# Mutating a nanobody against a bacterial DUF7723 domain-containing protein

The target is a bacterial DUF7723 domain-containing protein: MPDIKSIADGADIIVNGYAFTRKDDCIHVLNLNSPDKAVVFSLDGEVLETTMDDIELSIASRYLKQNLKFMED

The starting nanobody, numbered sequentially along its chain, is: QWQLVESGGGLVQAGGSLRLSCTASGFPIRRAAVGWYRQTAGNEREWVAFITPLSGTYYADSVKGRFTISRDNAKNTVYLQMNSLKPEDTAVYYCAAWDGSSDDASWGQGTPVTVSS

Folding the sequences together gives this model.
Amino acid sequence: MPDIKSIADGADIIVNGYAFTRKDDCIHVLNLNSPDKAVVFSLDGEVLETTMDDIELSIASRYLKQNLKFMED
Amino acid sequence: QWQLVESGGGLVQAGGSLRLSCTASGFPIRRAAVGWYRQTAGNEREWVAFITPLSGTYYADSVKGRFTISRDNAKNTVYLQMNSLKPEDTAVYYCAAWDGSSDDASWGQGTPVTVSS
């Protein structure tokens, strides 16, 4: 496993094992428990790319919508 | 069956640069998350950098701004560009990959880097 603690410490938000990091005009999400599972969202919450299945993606999307205001400049 | 091979290590003066390579055989690197780690004698491996299958990158604070991780899926290779090297960067560097088929990472054999003052 990558260093989950160090990655988590650098994230903007941690929700239930998912690290959310804003990079330019995108939000990068990493599953800290399965680091091959990731998604890139637009700032509007649209999925741009993902390695997650539909169930995991819906969970990550819900966490994003609940927390998006904390990631805005 | 499937392997990772690190290369590009060597001796370099402080302030210099090296590029490490991690080449996979037996599986496609494009589907893997890949990390670089380093280890000095008598110590645990220290995480250095990480790249997701979607090319998201993460760095330890000690290397942020100096090291860059990248991938070239056509060559099945992940790189670590190390700039502004310091003597404390001296270590054996390892790459490790997670492709979702196992809970355990696949590890390379390591490539030594020595930074002299």
């Amino acid at each position: 496993m990558p260093d989950i603690k160090s990655i988590a410490d650098g994230a903007d938000i941690i929700v239930n094992g998912y690290a959310f990091t804003r990079k330019d005009d995108c939000i990068h999400v990493l599953n800290l428990n399965s680091p091959d599972k990731a998604v890139v969202f637009s700032l509007d919450g649209e999925v741009l790319e993902t390695t997650m299945d539909d169930i995991e993606l819906s969970i990550a999307s819900r966490y994003l919508k609940q927390n998006l205001k904390f990631m805005e400049d | 069956q499937w392997q990772l091979v690190e290369s590009g290590g060597g001796l370099v003066q402080a302030g210099g640069s090296l590029r490490l390579s991690c080449t996979a055989s037996g599986f496609p690197i494009r589907r893997a998350a890949v990390g670089w780690y380093r280890q000095t004698a008598g110590n645990e491996r220290e995480w250095v950098a990480f790249i997701t299958p979607l090319s998201g990158t993460y760095y330890a604070d000690s290397v942020k701004g100096r090291f860059t991780i990248s991938r070239d899926n056509a060559k099945n290779t992940v790189y670590l560009q190390m700039n502004s090297l310091k003597p404390e960067d001296t270590a054996v560097y390892y790459c490790a990959a997670w492709d979702g088929s196992s809970d355990d990472a696949s590890w390379g054999q390591g490539t030594p880097v020595t930074v002299s003052s």

All structures here are computer models, and the effects on binding are predicted from them, not measured.

## Candidate 1: A33Y

Ala33, in the binder's CDR1 loop, rests against target Pro35. Tyrosine brings a large predicted loss relative to the starting baseline. No reliable pose emerges, perhaps because a space suited to a methyl group cannot hold an aromatic ring.

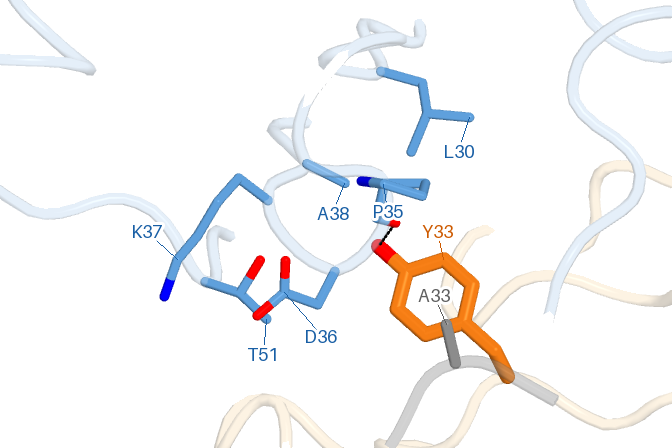
A33Y beside target Pro35 and Asp36, with the old side chain gray, the new one orange and target residues blue. The close-ups each come from a single predicted structure, whose polar contacts are dashed; only those that persist from model to model count as bonds in the text.

## Candidate 2: A33I/Y58M

Binder Ala33 touches target Pro35, while Tyr58 in CDR2 meets target Ile7 and Leu30. The pair scores far below the baseline and cannot be placed with confidence. Crowding at position 33 is again plausible, although losing the Tyr58 ring may also matter.

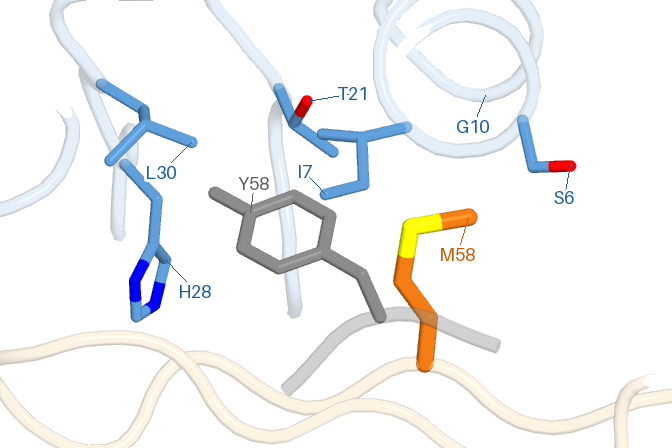
Y58M near target Ile7, Thr21 and Leu30.

## Candidate 3: G100Y

Gly100, in CDR3, only grazes target Asp36. The calculation strongly disfavors tyrosine and finds no convincing complex. The loop may need glycine's small size or its unusual backbone freedom.

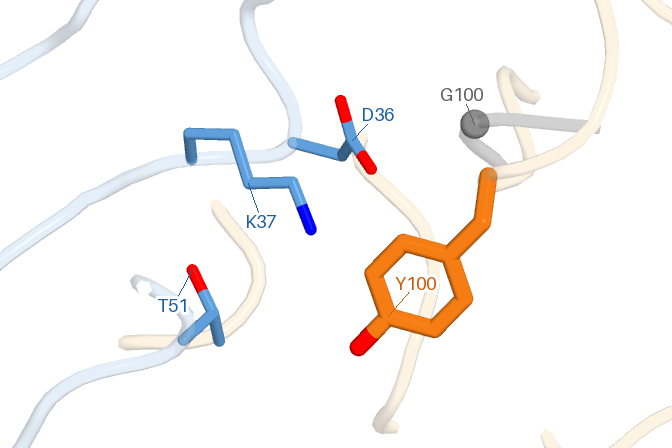
G100Y near target Asp36, Lys37 and Thr51.

## Candidate 4: R31G/D99R

Arg31 in CDR1 and Asp99 in CDR3 both have marginal contact with target Asp36. This candidate is predicted to bind more tightly and becomes the baseline.

The new residues remain peripheral, but binder Ser102 now lies against target Asn33 and Pro35, forming a backbone-to-backbone hydrogen bond with Asn33. Relief of repulsion between the aspartates could help CDR3 settle, though neither mutation is tested separately.

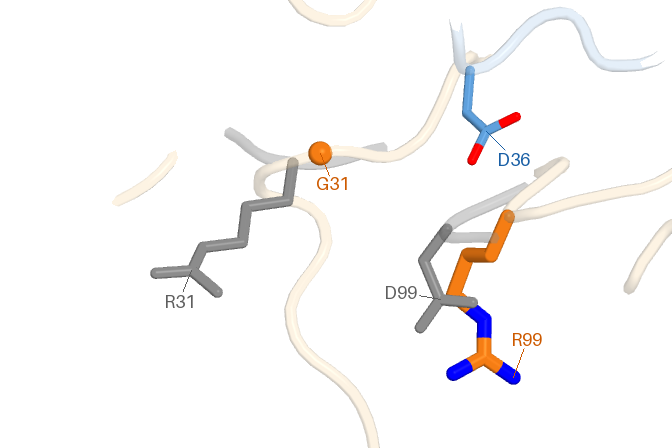
R31G/D99R beside target Asp36.

## Candidate 5: L54F

Leu54, in CDR2, sits on a strand surface formed by target Ala38, Val39, Glu49, Thr50 and Thr51. Phenylalanine is expected to reduce affinity and is not kept. The ring exchanges target Val39 for Val40, and framework Tyr37 loses target Pro2, suggesting that the extra bulk shifts the binder.

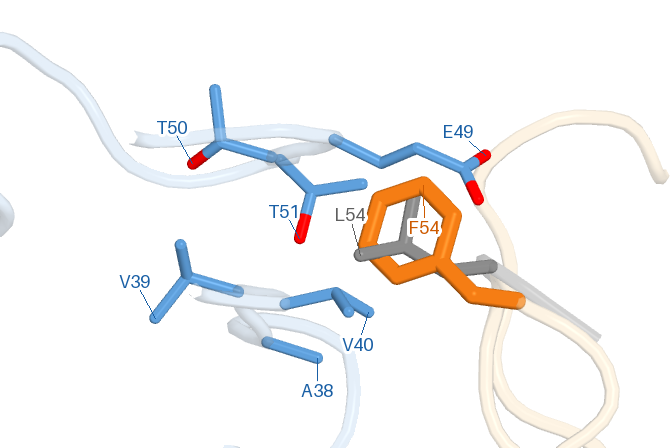
L54F among target Ala38, Val39, Val40 and Glu49 to Thr51.

## Candidate 6: F50L/Y58W

In the baseline's CDR2, Phe50 contacts target Ile7 and Leu30, and Tyr58 contacts target Ile7 and Lys23. Predicted binding is essentially unchanged, so the baseline stands.

Leu50 retains only Ile7, whereas Trp58 spreads over target Ile7, Ala11, Ala19, Thr21 and Leu30. Binder Thr57 gains a hydrogen bond to target Lys23, and binder Pro53 leaves target Thr51. The larger ring at 58 may compensate for the smaller residue at 50.

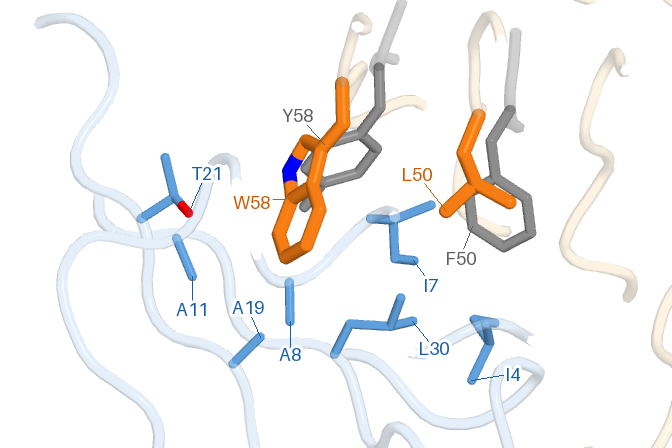
F50L/Y58W near target Ile7, Ala11, Ala19, Thr21 and Leu30.

## Candidate 7: L54F/G100T/S102A

Binder Leu54 covers the strands around target Ala38, and the backbone of binder Gly100 hydrogen-bonds to target Ser34. Ser102 in CDR3 touches target Ile4, Asn33 and Pro35, bonding to the backbones of Leu32 and Asn33.

The result is a large predicted loss, with no dependable pose. L54F alone costs less, so the CDR3 mutations probably add to the damage.

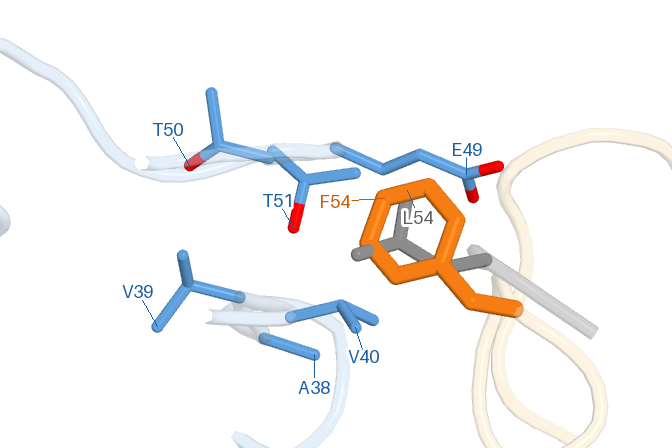
L54F with target Ala38 to Val40 and Glu49 to Thr51.

## Candidate 8: L54F/Y58L

Binder Leu54 occupies the same strand patch, while Tyr58 lies against target Ile7 and Lys23. The combination scores below the baseline.

Phe54 again reaches target Val40, and Leu58 meets target Ile7, Gly10 and Ala11. Binder Pro53 moves from target Thr51 to Ala38, and the Thr57 backbone loses its bond to target Lys23. Leucine's new helix contacts apparently fail to rescue L54F.

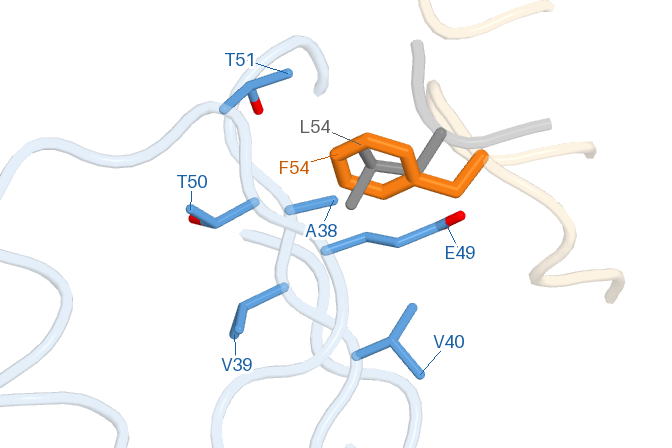
L54F near target Ala38, Val40 and Thr51.

## Candidate 9: T57Y

Thr57, in CDR2, hydrogen-bonds to target Lys23 through its backbone. Tyrosine scores level with the baseline and is not adopted. The bond persists and the ring adds no contact, which probably explains the indifference.

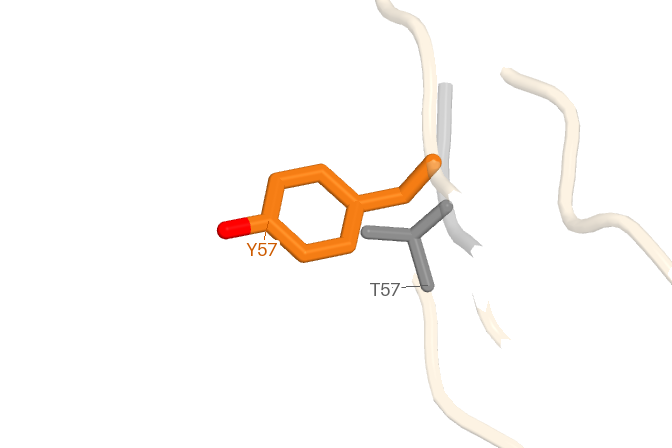
T57Y, with no target residue close enough to be drawn.

## Candidate 10: S102R

Binder Ser102 contacts target Ile4, Asn33 and Pro35 and hydrogen-bonds to the Leu32 and Asn33 backbones. Arginine is expected to enhance affinity and enters the baseline.

Arg102 keeps the Asn33 bond and the Asn33 and Pro35 contacts but gives up the rest, so contacts do not explain the gain. Longer-range attraction to this acidic target is one possibility.

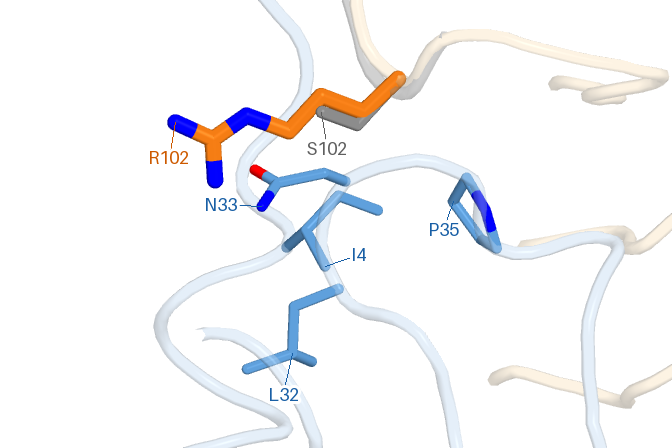
S102R beside target Ile4, Leu32, Asn33 and Pro35.

## Candidate 11: L54F/G56L/R102S

In CDR2, Leu54 lies on the strand patch and Gly56 just brushes target His28. In CDR3, Arg102 engages target Asn33 and Pro35. The calculation favors this candidate, and all three mutations are carried forward.

Leu56 reaches across target Thr21, Lys23 and His28, Phe54 trades target Val39 for Val40, and Ser102 preserves arginine's contacts. Binder Thr52, Pro53 and Tyr58 gain target Leu30, Ala38 and Gly10, respectively, while Phe50 loses target Pro35 and Pro53 loses target Thr51.

Only G56L separates this sequence from the disfavored candidate 5, so it earns the credit in that comparison. Leucine probably buries nonpolar parts of target side chains that glycine leaves uncovered.

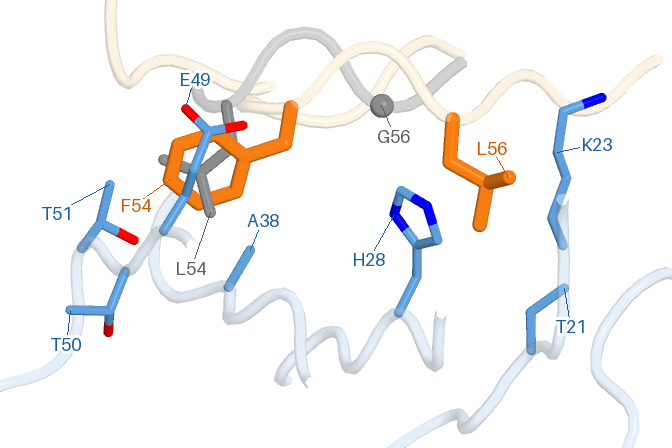
L54F/G56L near target Thr21, Lys23, His28, Ala38 and Thr50.

## Candidate 12: S101Q

Ser101, in CDR3, skims target Asn33, Ser34 and Pro35. With glutamine, the nanobody is predicted to bind more weakly. Gln101 makes only glancing contact with target Lys37, and binder Ser102 loses target Pro35, so the longer side chain may displace the loop.

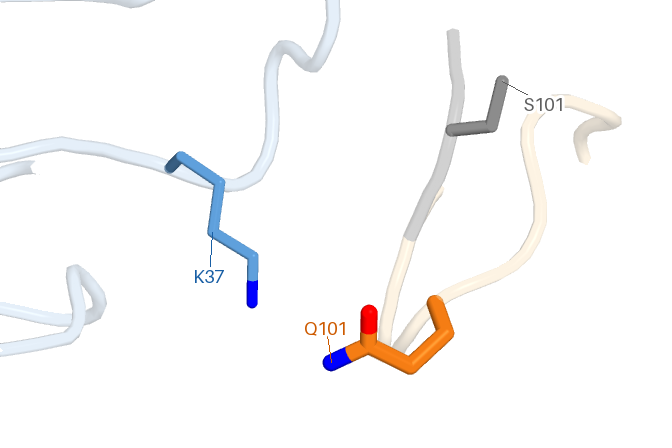
S101Q near target Lys37, with the old binder laid onto the new pose.

## Candidate 13: L56I/G100S/S102T

Binder Leu56 covers target Thr21, Lys23 and His28, while Gly100 and Ser102 make backbone hydrogen bonds to target Ser34 and Asn33, respectively. Together the mutations score far below the baseline.

Ile56 loses target Thr21, the Ser100 backbone bonds to target Asp36 instead, and Thr102 has no stable contact. Binder Phe50 also shifts from target Leu30 to Pro35. These modest chemical changes appear to pull CDR3 out of register, though their shares cannot be separated.

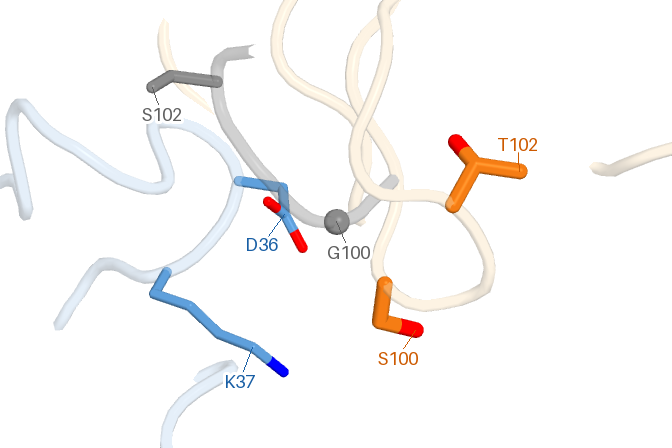
G100S/S102T near target Asp36 and Lys37, with the old binder superimposed on the new pose.

## Candidate 14: F54N/G100T

Binder Phe54 lies over target Ala38, Val40 and Glu49 to Thr51, and Gly100 bonds to target Ser34. A large loss of affinity is predicted.

Asn54 hydrogen-bonds to target Glu49 and the Val39 backbone but keeps close packing only with Val40. The Thr100 backbone switches to target Asp36, and binder Ser102 releases target Asn33. The new polar bonds seemingly cannot repay the lost packing and loop pairing.

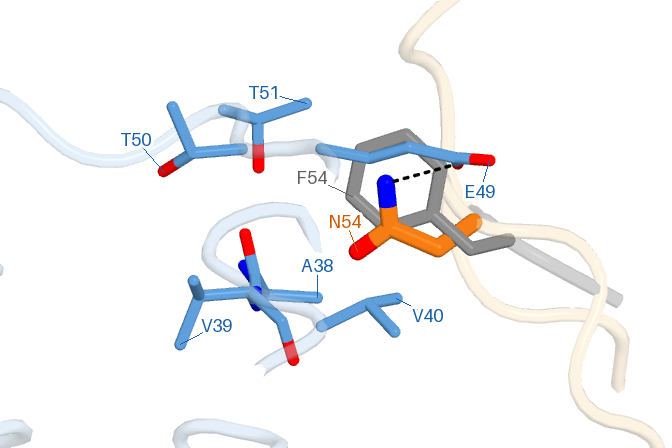
F54N among target Val39, Val40 and Glu49.

## Candidate 15: F50L/Y58F/G100E

Binder Phe50 contacts target Ile4, Ile7 and Leu30. Binder Tyr58 touches target Gly10 and hydrogen-bonds to Thr21, and Gly100 bonds to target Ser34. This candidate is strongly disfavored by the calculation.

Leu50 now meets only target Pro2, and Phe58, lacking the hydroxyl, only target Ile7. The Glu100 backbone bonds to target Asp36, while binder Ser102 and Leu56 lose target Asn33 and Lys23, respectively. Poorer nonpolar packing and a shifted CDR3 may both contribute.

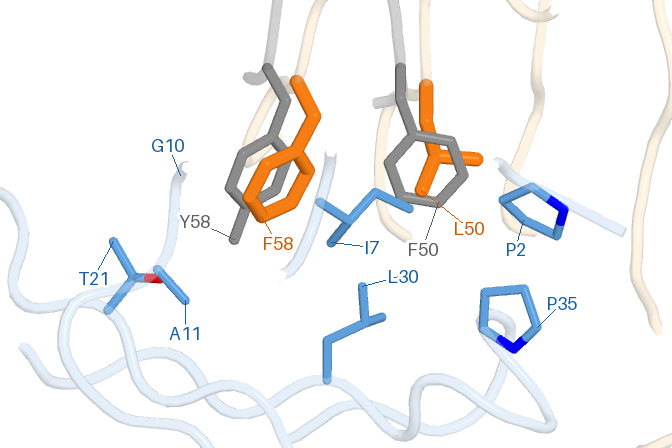
F50L/Y58F near target Pro2, Ile7, Thr21 and Leu30.

## Candidate 16: S102A

Binder Ser102 sits against target Asn33 and Pro35, pairing its backbone with that of Asn33. Alanine leaves predicted affinity about the same, and the baseline keeps serine. Ala102 retains these interactions and adds target Met1, suggesting that the hydroxyl is dispensable.

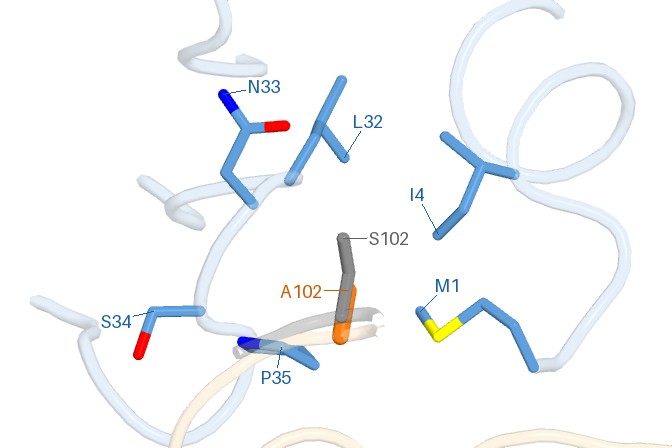
S102A beside target Met1, Asn33 and Pro35.

## Candidate 17: D103L

Asp103, in CDR3, has no persistent contact with the target. Leucine is expected to reduce affinity sharply.

Leu103 scarcely reaches target Met1 and Asn33. Elsewhere, binder Tyr58 loses target Gly10 and Thr21, and Gly100 loses its bond to target Ser34, although Phe50 and Pro53 regain target Pro35 and Thr51. Aspartate may support the binding geometry indirectly.

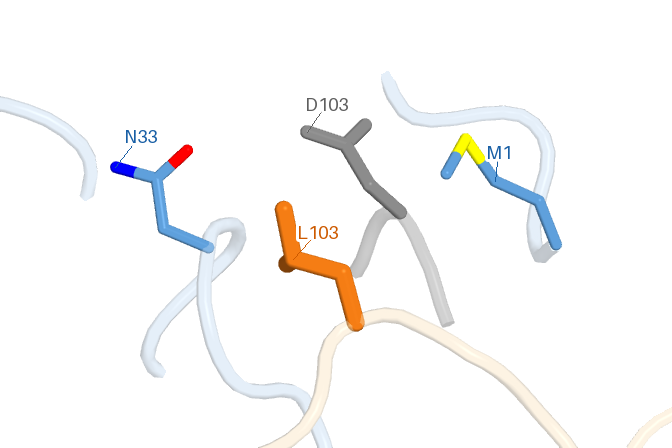
D103L near target Met1 and Asn33.

## Candidate 18: Y58H/G100L/S102L

Binder Tyr58, Gly100 and Ser102 hydrogen-bond to target Thr21, Ser34 and Asn33, respectively. Replacing all three gives a large predicted loss.

His58 touches only target Ile7, the Leu100 backbone bonds to target Asp36, and Leu102 finds no lasting partner. The pattern resembles other Gly100 replacements, although any of the three mutations could contribute.

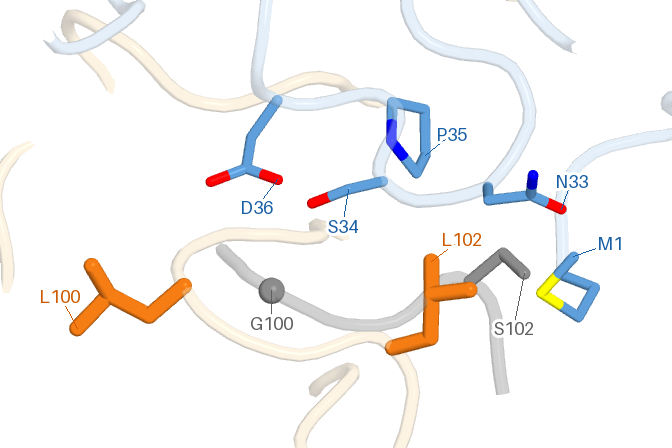
G100L/S102L near target Asn33 to Asp36, with the old binder overlaid on the new pose.

## What the target wants from a binder

The best design is candidate 11, which carries R31G/L54F/G56L/D99R and scores far above the start, with a moderately confident modelled interface.

Its sequence is: QWQLVESGGGLVQAGGSLRLSCTASGFPIRGAAVGWYRQTAGNEREWVAFITPFSLTYYADSVKGRFTISRDNAKNTVYLQMNSLKPEDTAVYYCAAWRGSSDDASWGQGTPVTVSS

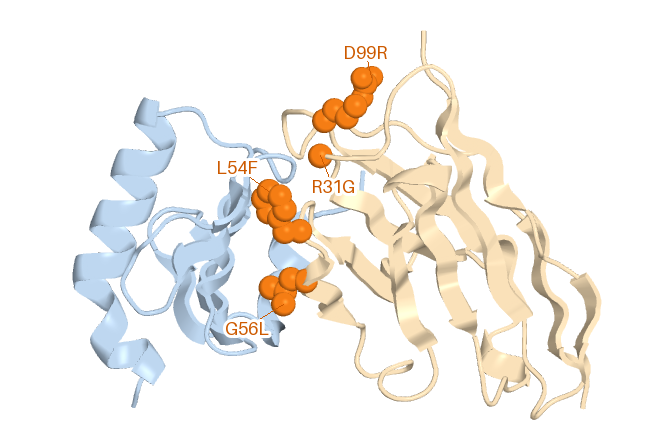
The final complex, with the target pale blue, the binder pale orange and side chains that differ from the start as orange spheres.

The predictions favor a largely nonpolar CDR2 face. Leucine at 56, across target Thr21, Lys23 and His28, is the best-supported addition. Position 54 suits a hydrophobic residue, although phenylalanine appears in a favored design only alongside Leu56. Binder Phe50 covers target Ile4, Ile7 and Leu30, and Tyr58 bonds to target Thr21; Leu50 with Trp58 is a comparable pairing on an earlier baseline. Binder Tyr37, Trp47 and Trp98 add aromatic contacts near the target's N-terminus but are never varied.

Along the target loop from Asn33 to Asp36, the predictions favor backbone hydrogen bonds from binder Gly100 and residue 102, where serine, alanine and arginine all preserve the pairing. They also favor Gly31 with Arg99, and retaining Ser101 and Asp103 despite their scant direct contact. They argue against bulk at binder position 33 and against replacing Gly100: every candidate that does either suffers a large predicted loss, though only tyrosine is tested alone at each site.